# Shaping a minibinder against the protease Prp

The target was Prp, a ribosomal processing cysteine protease from Bacillales. The binding site lay mostly across its β-strands and adjoining loops, where aromatic and aliphatic side chains sat among lysines and glutamates.

Target sequence: MIQVNIKWKNEQIAAFTMSGHADFAENGRDLVCAGASSIVFGMIGALEDMEGVPPIFEEEPGYLFYTVPEEFVTNGNVQILLNGMVNQLRSLAYSYPDHIKINSK

Starting minibinder, 78 residues: MSKVLEVFPDEQRSRIGRFIIEHADEYVRETGMEPFDAFQKLTEDVYYAAGGSFRSLHSMSDDELRAFIERVLERLRQ

A model of the two together, with the target as the first chain:
């Protein structure tokens, strides 16, 4: 099961983790993993390309940690993009509740 | 007991994350900085010290990685 944990600071998204998205599922079976990975890595790329946010993420097999550089956390466009990413992940989780969970506390 | 791990429990899954947590916990003990801020700041400083990617850190031995992060922490103390 994919777990996405959203980390807030001062009511703004400051970091997130995703785990279980690249578990060694064999033979291309996990469309939910592919969807979640596309949403997250696509948004990391968009944050860099559109807003100049350095892509500060740490990746290991089946685990991702992303942190928003301090100078960008209060940028309104950055927060809209990050909230857009979370909205997309929640939509995926609504469709596949047994495969992905979004924790936002 | 790790105050940083309480805020970022998932980082225990990351080899690099575990070394950063260890040093961030040390920094919290020395300065009283909020654990969230200490981990974020050290992670950001390690990222830039490594040349804008964590890729090179994955090939370091444990001793090399520890020494690298220790040097980053020393700069932060200044």
């Amino acid at each position: 099961m994919i777990q996405v944990n959203i980390k807030w600071k001062n009511e703004q998204i400051a970091a997130f983790t995703m785990s279980g998205h690249a578990d060694f599922a064999e033979n291309g079976r996990d469309l939910v993993c592919a969807g979640a990975s596309s949403i997250v890595f696509g948004m990391i790329g968009a944050l860099e390309d559109m807003e100049g946010v350095p892509p500060i993420f740490e990746e290991e097999p089946g685990y991702l940690f992303y942190t928003v550089p301090e100078e960008f956390v209060t940028n309104g466009n950055v927060q809209i993009l990050l909230n857009g990413m979370v909205n997309q992940l929640r939509s995926l989780a609504y469709s596949y509740p047994d495969h992905i969970k979004i924790n936002s506390k | 007991m790790s105050k940083v791990l309480e805020v970022f429990p998932d980082e225990q899954r990351s080899r690099i994350g575990r070394f950063i947590i260890e040093h961030a916990d040390e920094y919290v003990r020395e300065t009283g900085m909020e654990p969230f801020d200490a981990f974020q700041k050290l992670t950001e400083d390690v990222y830039y010290a490594a040349g804008g990617s964590f890729r090179s850190l994955h090939s370091m031995s444990d001793d090399e990685l520890r020494a690298f992060i220790e040097r980053v922490l020393e700069r932060l103390r200044q």

In the starting design, a binder loop spanning V7 to S14 ran past target N5, K7, T17, Y63 and F65. Binder helix 1 began beside target E58 and E60, helix 2 stretched from target K9 to P54, and helix 3 set binder F54 against target I56, F57 and E58.

All structures and outcomes here were computed by modelling the interface, and none was measured. Each set of edits was made to the binder of the best design so far and carried forward only if it improved the prediction.

## Helices 1 and 2

Next to the starting design, the E44S variant was predicted to bind worse. In helix 2, the glutamate had rested against target I56 and P69, whereas serine only grazed I56. The edit removed a negative charge near target E71, but any relief apparently failed to offset what was lost.

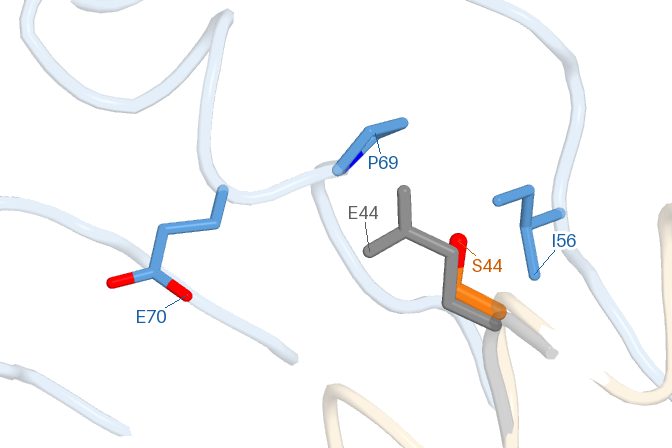
Binder edit E44S, with the old side chain in gray, the new one in orange and target I56, P69 and E70 in blue. The close-ups each come from a single predicted structure, whose polar contacts are dashed; the description keeps to bonds found in a majority of the models.

Bearing V7L, I16T and G17L, the binder was predicted to bind more strongly, and all three edits were carried forward. In the loop, L7 kept the backbone hydrogen bond to target K7. In helix 1, T16 offered a hydroxyl to target E58, and L17 reached target E58 and F65 where glycine had no side chain to offer. Both helix edits made chemical sense, though this design could not divide the credit.

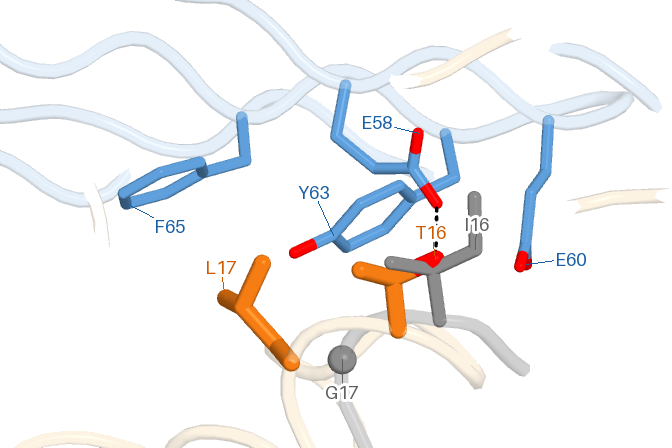
G17L and I16T beside target E58, E60, Y63 and F65.

With R15F, L17Q and E44R together, modelled engagement with the target faded sharply. Binder F15 kept its backbone bond to target E60, Q17 hydrogen-bonded to target Y63, and R44 formed a salt bridge with target E71. These polar links evidently did not compensate for the other changes, which included binder Q12 losing its bonds to target N5 and K7.

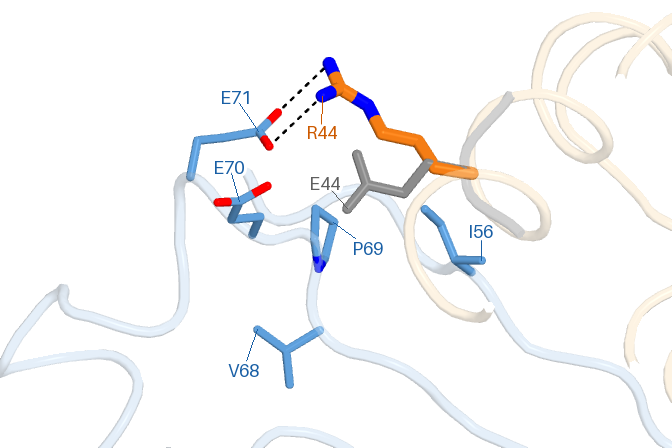
E44R among target I56, P69, E70 and E71.

## The loop and helix 2

With F8H, Q12N and T43E introduced, predicted affinity fell steeply, and the binder could not be placed reliably. Its F8 had lain against target K7, T17 and F65, and its Q12 had bonded to target N5 and K7. A more polar ring, a shorter amide or the new charge near target I56 could each have been responsible.

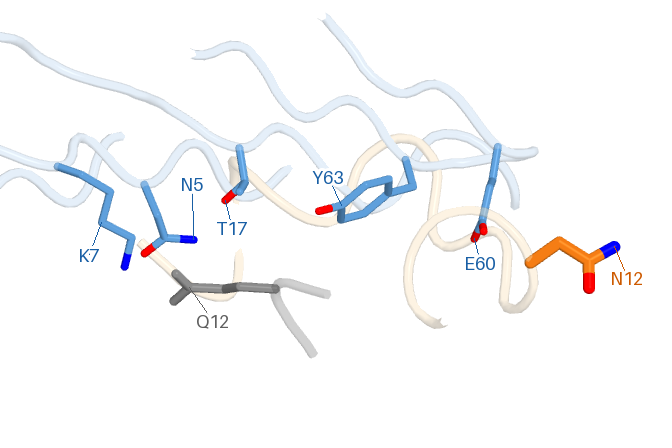
Q12N, laid onto the earlier design's pose, near target N5, K7, T17 and Y63.

Compared with the best design so far, the Y47M variant was predicted to bind far worse. The helix 2 tyrosine had covered target P55 and I56, but methionine reached only I56. Aromatic rings stack well against proline, and this single edit suggested that a flexible chain was a poor substitute.

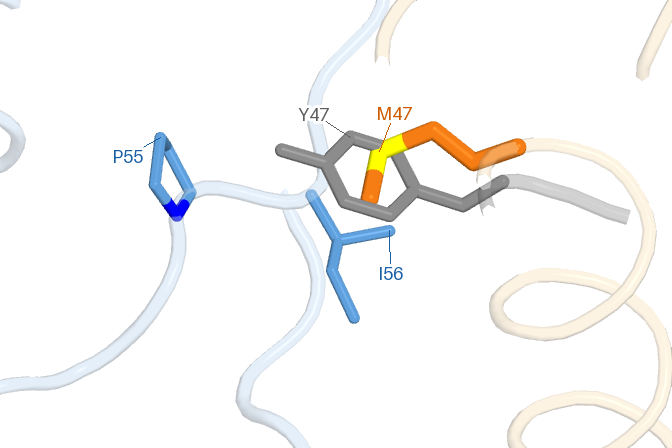
Y47M beside target P55 and I56.

Carrying Q12S, F36M and D37Q, the binder was expected to bind less strongly. Serine lost the loop's hydrogen bonds to target N5 and K7, and methionine gave up target A15. Binder Q37 exchanged a salt bridge with target K9 for a hydrogen bond to target E70. Any of these could have contributed.

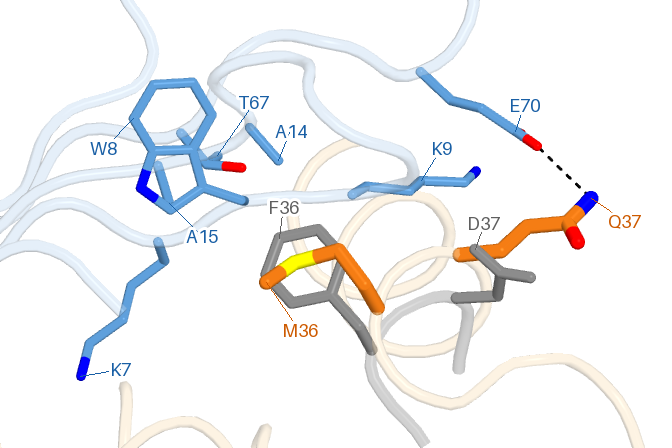
F36M and D37Q near target K9, A14, A15 and E70.

For the F8E, R15P and F36Y variant, computed engagement weakened greatly. Glutamate found no lasting partner where the loop's phenylalanine had been. Proline, which has no backbone NH, lost the backbone bond to target E60, and Y36 retained target K9 but left A14 and A15.

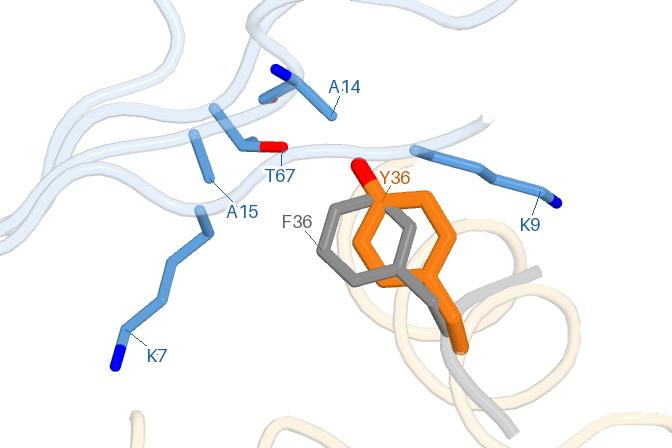
F36Y near target K7, K9, A14 and A15.

## Around target E58 and Y63

With L17N alone, predicted affinity dropped a long way. Asparagine hydrogen-bonded to target Y63 but surrendered leucine's contacts with target E58 and F65. Glutamine had made the same bond in another losing design, so nonpolar bulk beside F65 seemed more valuable than a polar link to Y63.

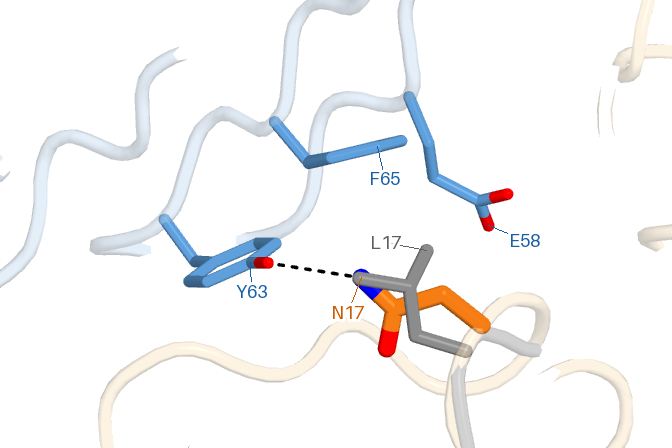
L17N beside target E58, Y63 and F65.

The design with S14N, E44Y and H58R was predicted to bind worse than the best design so far. In helix 3, R58 formed a salt bridge with target E58, while Y44 in helix 2 met target I56 and P69. However, N14 lost serine's contacts with target E60 and Y63, and binder Q12 left target N5, so the cost may have arisen in the loop.

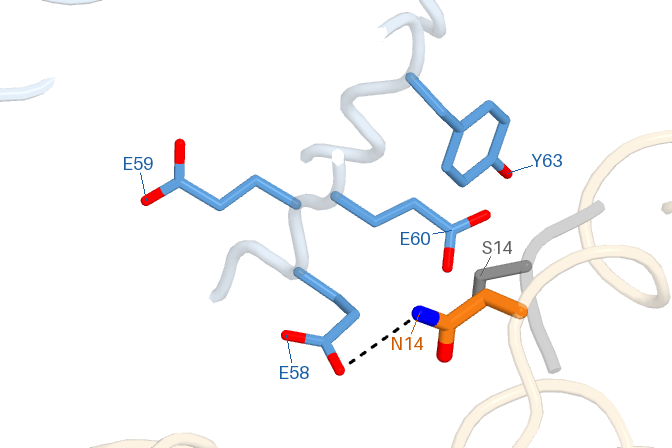
S14N beside target E58, E59, E60 and Y63.

Bearing Q12A, D45H and H58R, the binder bound much less strongly in the prediction. Alanine could not replace glutamine's side-chain bonds to target N5 and K7, and position 45 made no consistent contact before or after. The salt bridge from binder R58 to target E58 reappeared, but binder S14 and L17 lost interactions with that same glutamate.

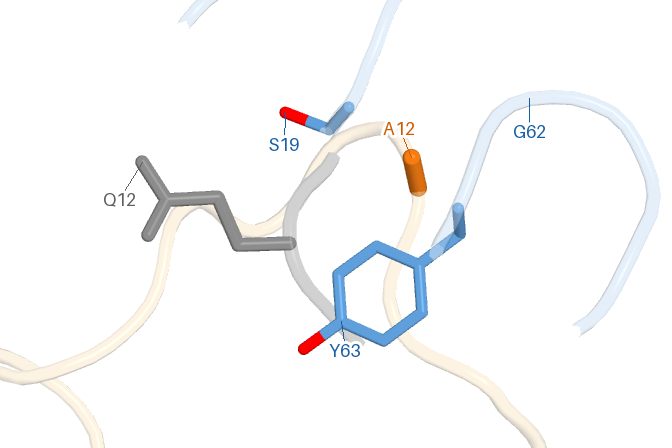
Q12A near target S19, G62 and Y63, with the old binder laid onto the new pose.

## Helix 2 and the binder's loops

The Q40L variant's predicted engagement intensified, and the edit was carried forward. In helix 2, glutamine had hydrogen-bonded to the backbone of target V68 and touched target E70. Leucine gave up the bond and settled against target T67 and E70, while binder F36 gained target K7 and W8. A closer nonpolar fit along this helix probably outweighed some lost loop contacts.

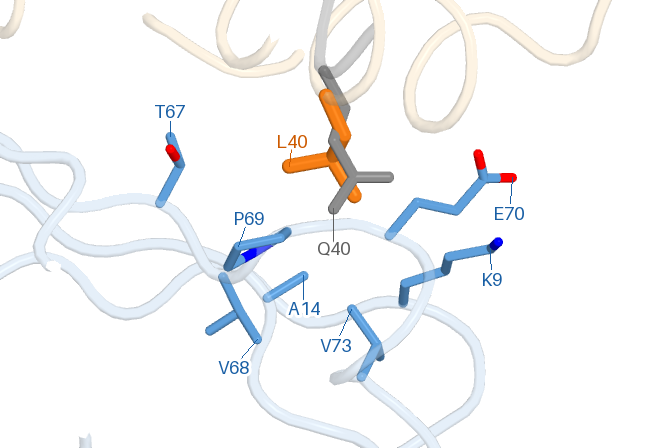
Q40L among target T67, V68, P69 and E70.

With Q12E introduced, predicted affinity held about steady, so glutamine stayed. Glutamate preserved the bonds to target N5 and Y63 and formed a salt bridge with target K7. Since the shorter asparagine, serine and alanine had appeared only in losing combinations, reach may have mattered more here than charge.

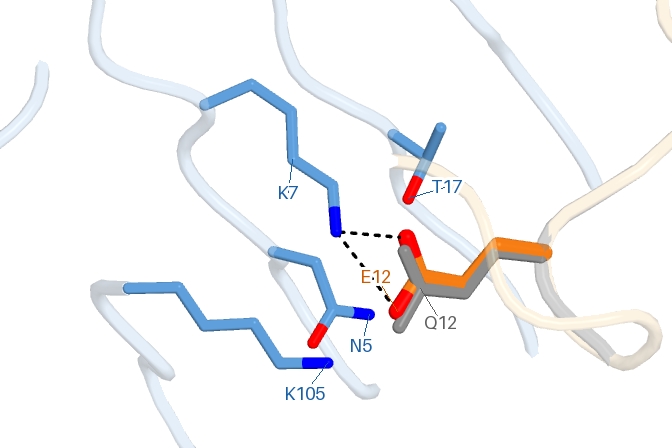
Q12E beside target N5, K7 and T17.

Next to the best design so far, the E34D variant was predicted to bind about equally well and was not kept. Either acid at this loop position merely brushed target K9, so shortening it presumably had little to disturb.

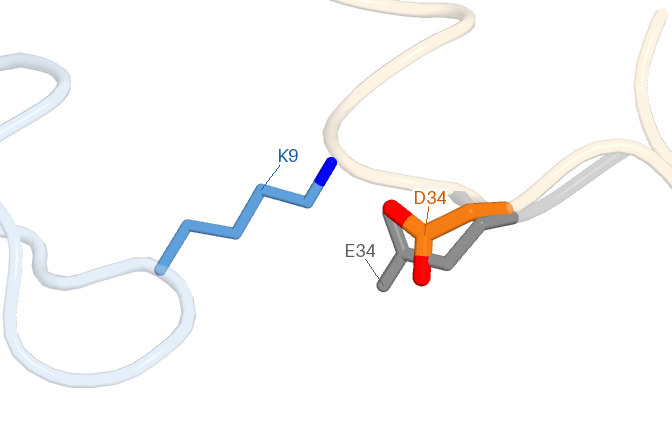
E34D near target K9.

With S14N, L17G and L40Q, the binder was expected to hold the target less strongly. Its N14 hydrogen-bonded to target E58 and E60, and Q40 recovered the bond to target V68. Yet glycine abandoned target F65, and binder F36 withdrew from target K7 and W8. The result agreed with the single edits that had favored leucine at 17 and 40.

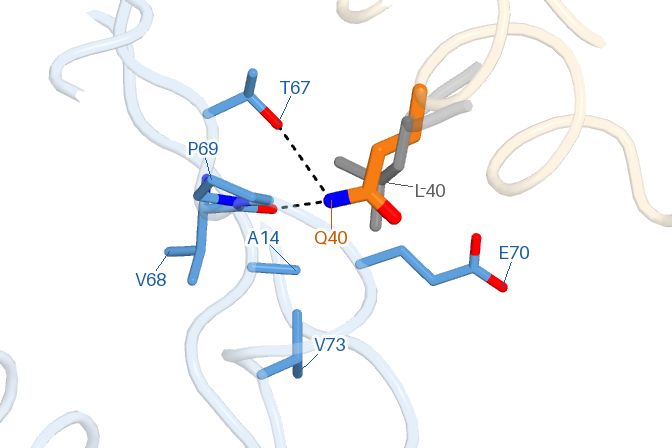
L40Q among target T67, V68, P69 and E70.

The modelled engagement of the L7V, L40F and E44L variant faded severely, leaving no dependable placement to inspect. Valine had been accommodated in the starting design, which cast more suspicion on helix 2. Phenylalanine may have been too bulky beside target T67, or leucine unsuitable near target E71.

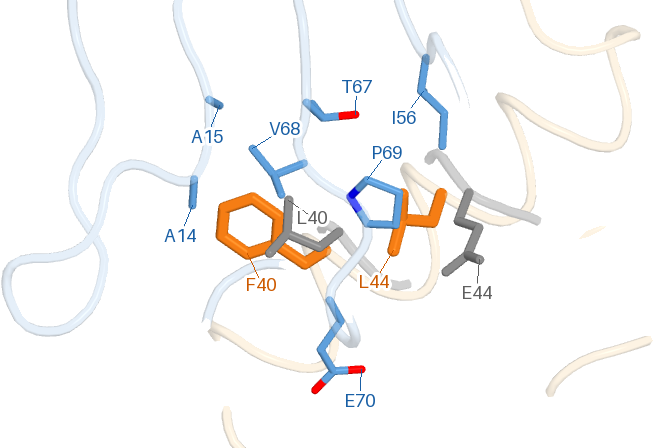
L40F and E44L, laid onto the earlier design's pose, near target I56, T67, P69 and E70.

With E44Q introduced, computed affinity fell. Glutamine removed the like-charge pairing with target E71, hydrogen-bonded to it and to the backbone of target E70, and kept contact with target I56. These seemingly favorable contacts did not explain the decline, although binder T16 and F36 lost some packing elsewhere.

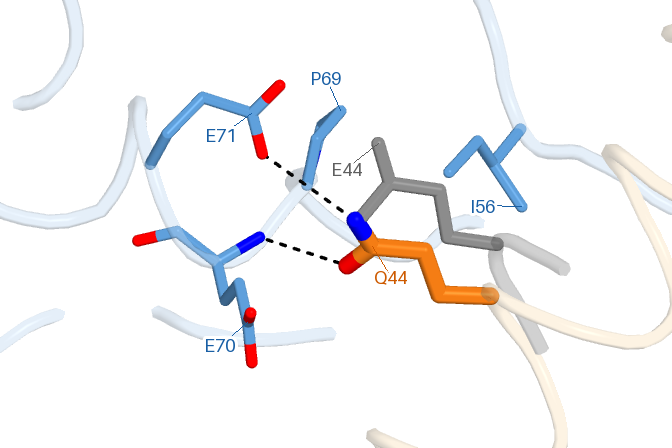
E44Q among target I56, P69, E70 and E71.

## Across the target's strands

The F8L, F36W and T43Q variant was predicted to bind worse than the best design so far. Binder L8 touched target F65 in place of K7 and T17, and the larger W36 lost target W8 and A14. Binder Q43 added a hydrogen bond to target T67, but Q12 lost its bonds to target N5 and K7, suggesting a shifted loop.

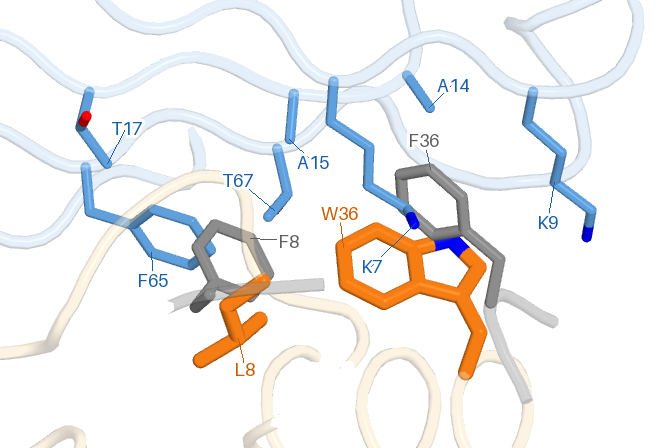
F36W and F8L near target K7, K9, A15, T17 and F65.

Bearing R13D, the binder was predicted to bind far less strongly and had no trustworthy bound position. Arginine had only skimmed target Y63, so direct contacts did not explain the loss. Aspartate may have been repelled by the acidic target stretch E58 to E60, or may have altered the loop's shape.

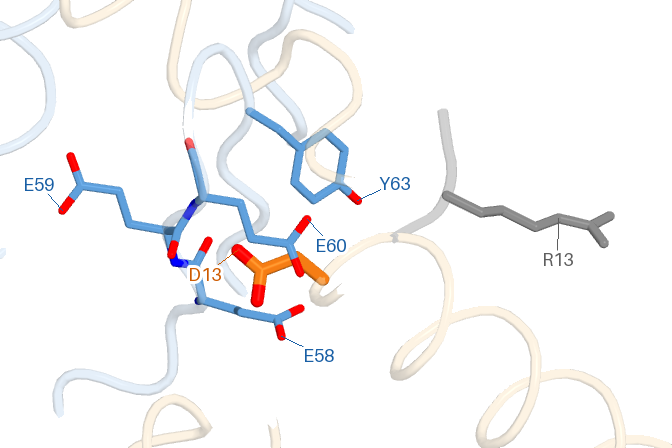
R13D, laid onto the earlier design's pose, near target E58, E59, E60 and Y63.

With F8Y, R13K and D37A, predicted engagement diminished greatly, and the placement was again uncertain. Lysine preserved the charge at 13, but tyrosine added a hydroxyl to a ring that had lain against target K7 and T17, and alanine removed the salt bridge to target K9. Their effects could not be separated.

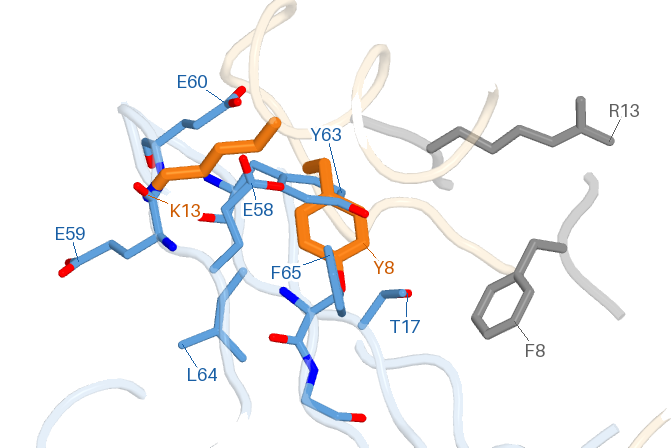
F8Y and R13K, laid onto the earlier design's pose, near target T17, E60, Y63 and F65.

## The whole interface

The best design overall carried V7L, I16T, G17L and Q40L. It was predicted to bind far better than the starting design, with a confidently modelled interface.

Final sequence: MSKVLELFPDEQRSRTLRFIIEHADEYVRETGMEPFDAFLKLTEDVYYAAGGSFRSLHSMSDDELRAFIERVLERLRQ

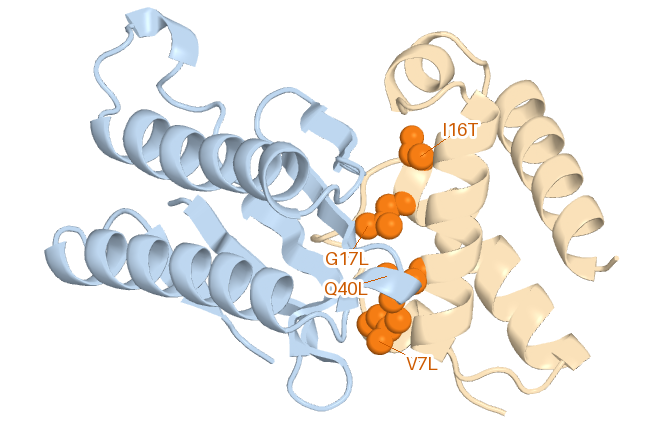
The final complex, with the target in pale blue, the binder in pale orange and side chains changed from the start as orange spheres.

The predictions favored a binder with well-fitted hydrophobic side chains: L17 against target F65, L40 against target T67 and E70, and aromatic Y47 over target P55 and I56. Single edits supported each. Binder F8 and F36 also appeared worth keeping, though they were changed only in combinations, while Y48 and F54 contributed contacts that went untested.

Around these, the favored design used a long polar side chain at 12, with glutamine and glutamate serving equally, to reach target N5 and K7. Binder S14, T16 and H58 hydrogen-bonded to target E58, and D37 paired with target K9. Glutamate was preferred at 44 to serine or glutamine despite its acidic neighbor. The predictions argued against aspartate at 13, against replacing the ring at 47 with methionine, and against trading the leucines at 17 and 40 for amides, even when those made new hydrogen bonds.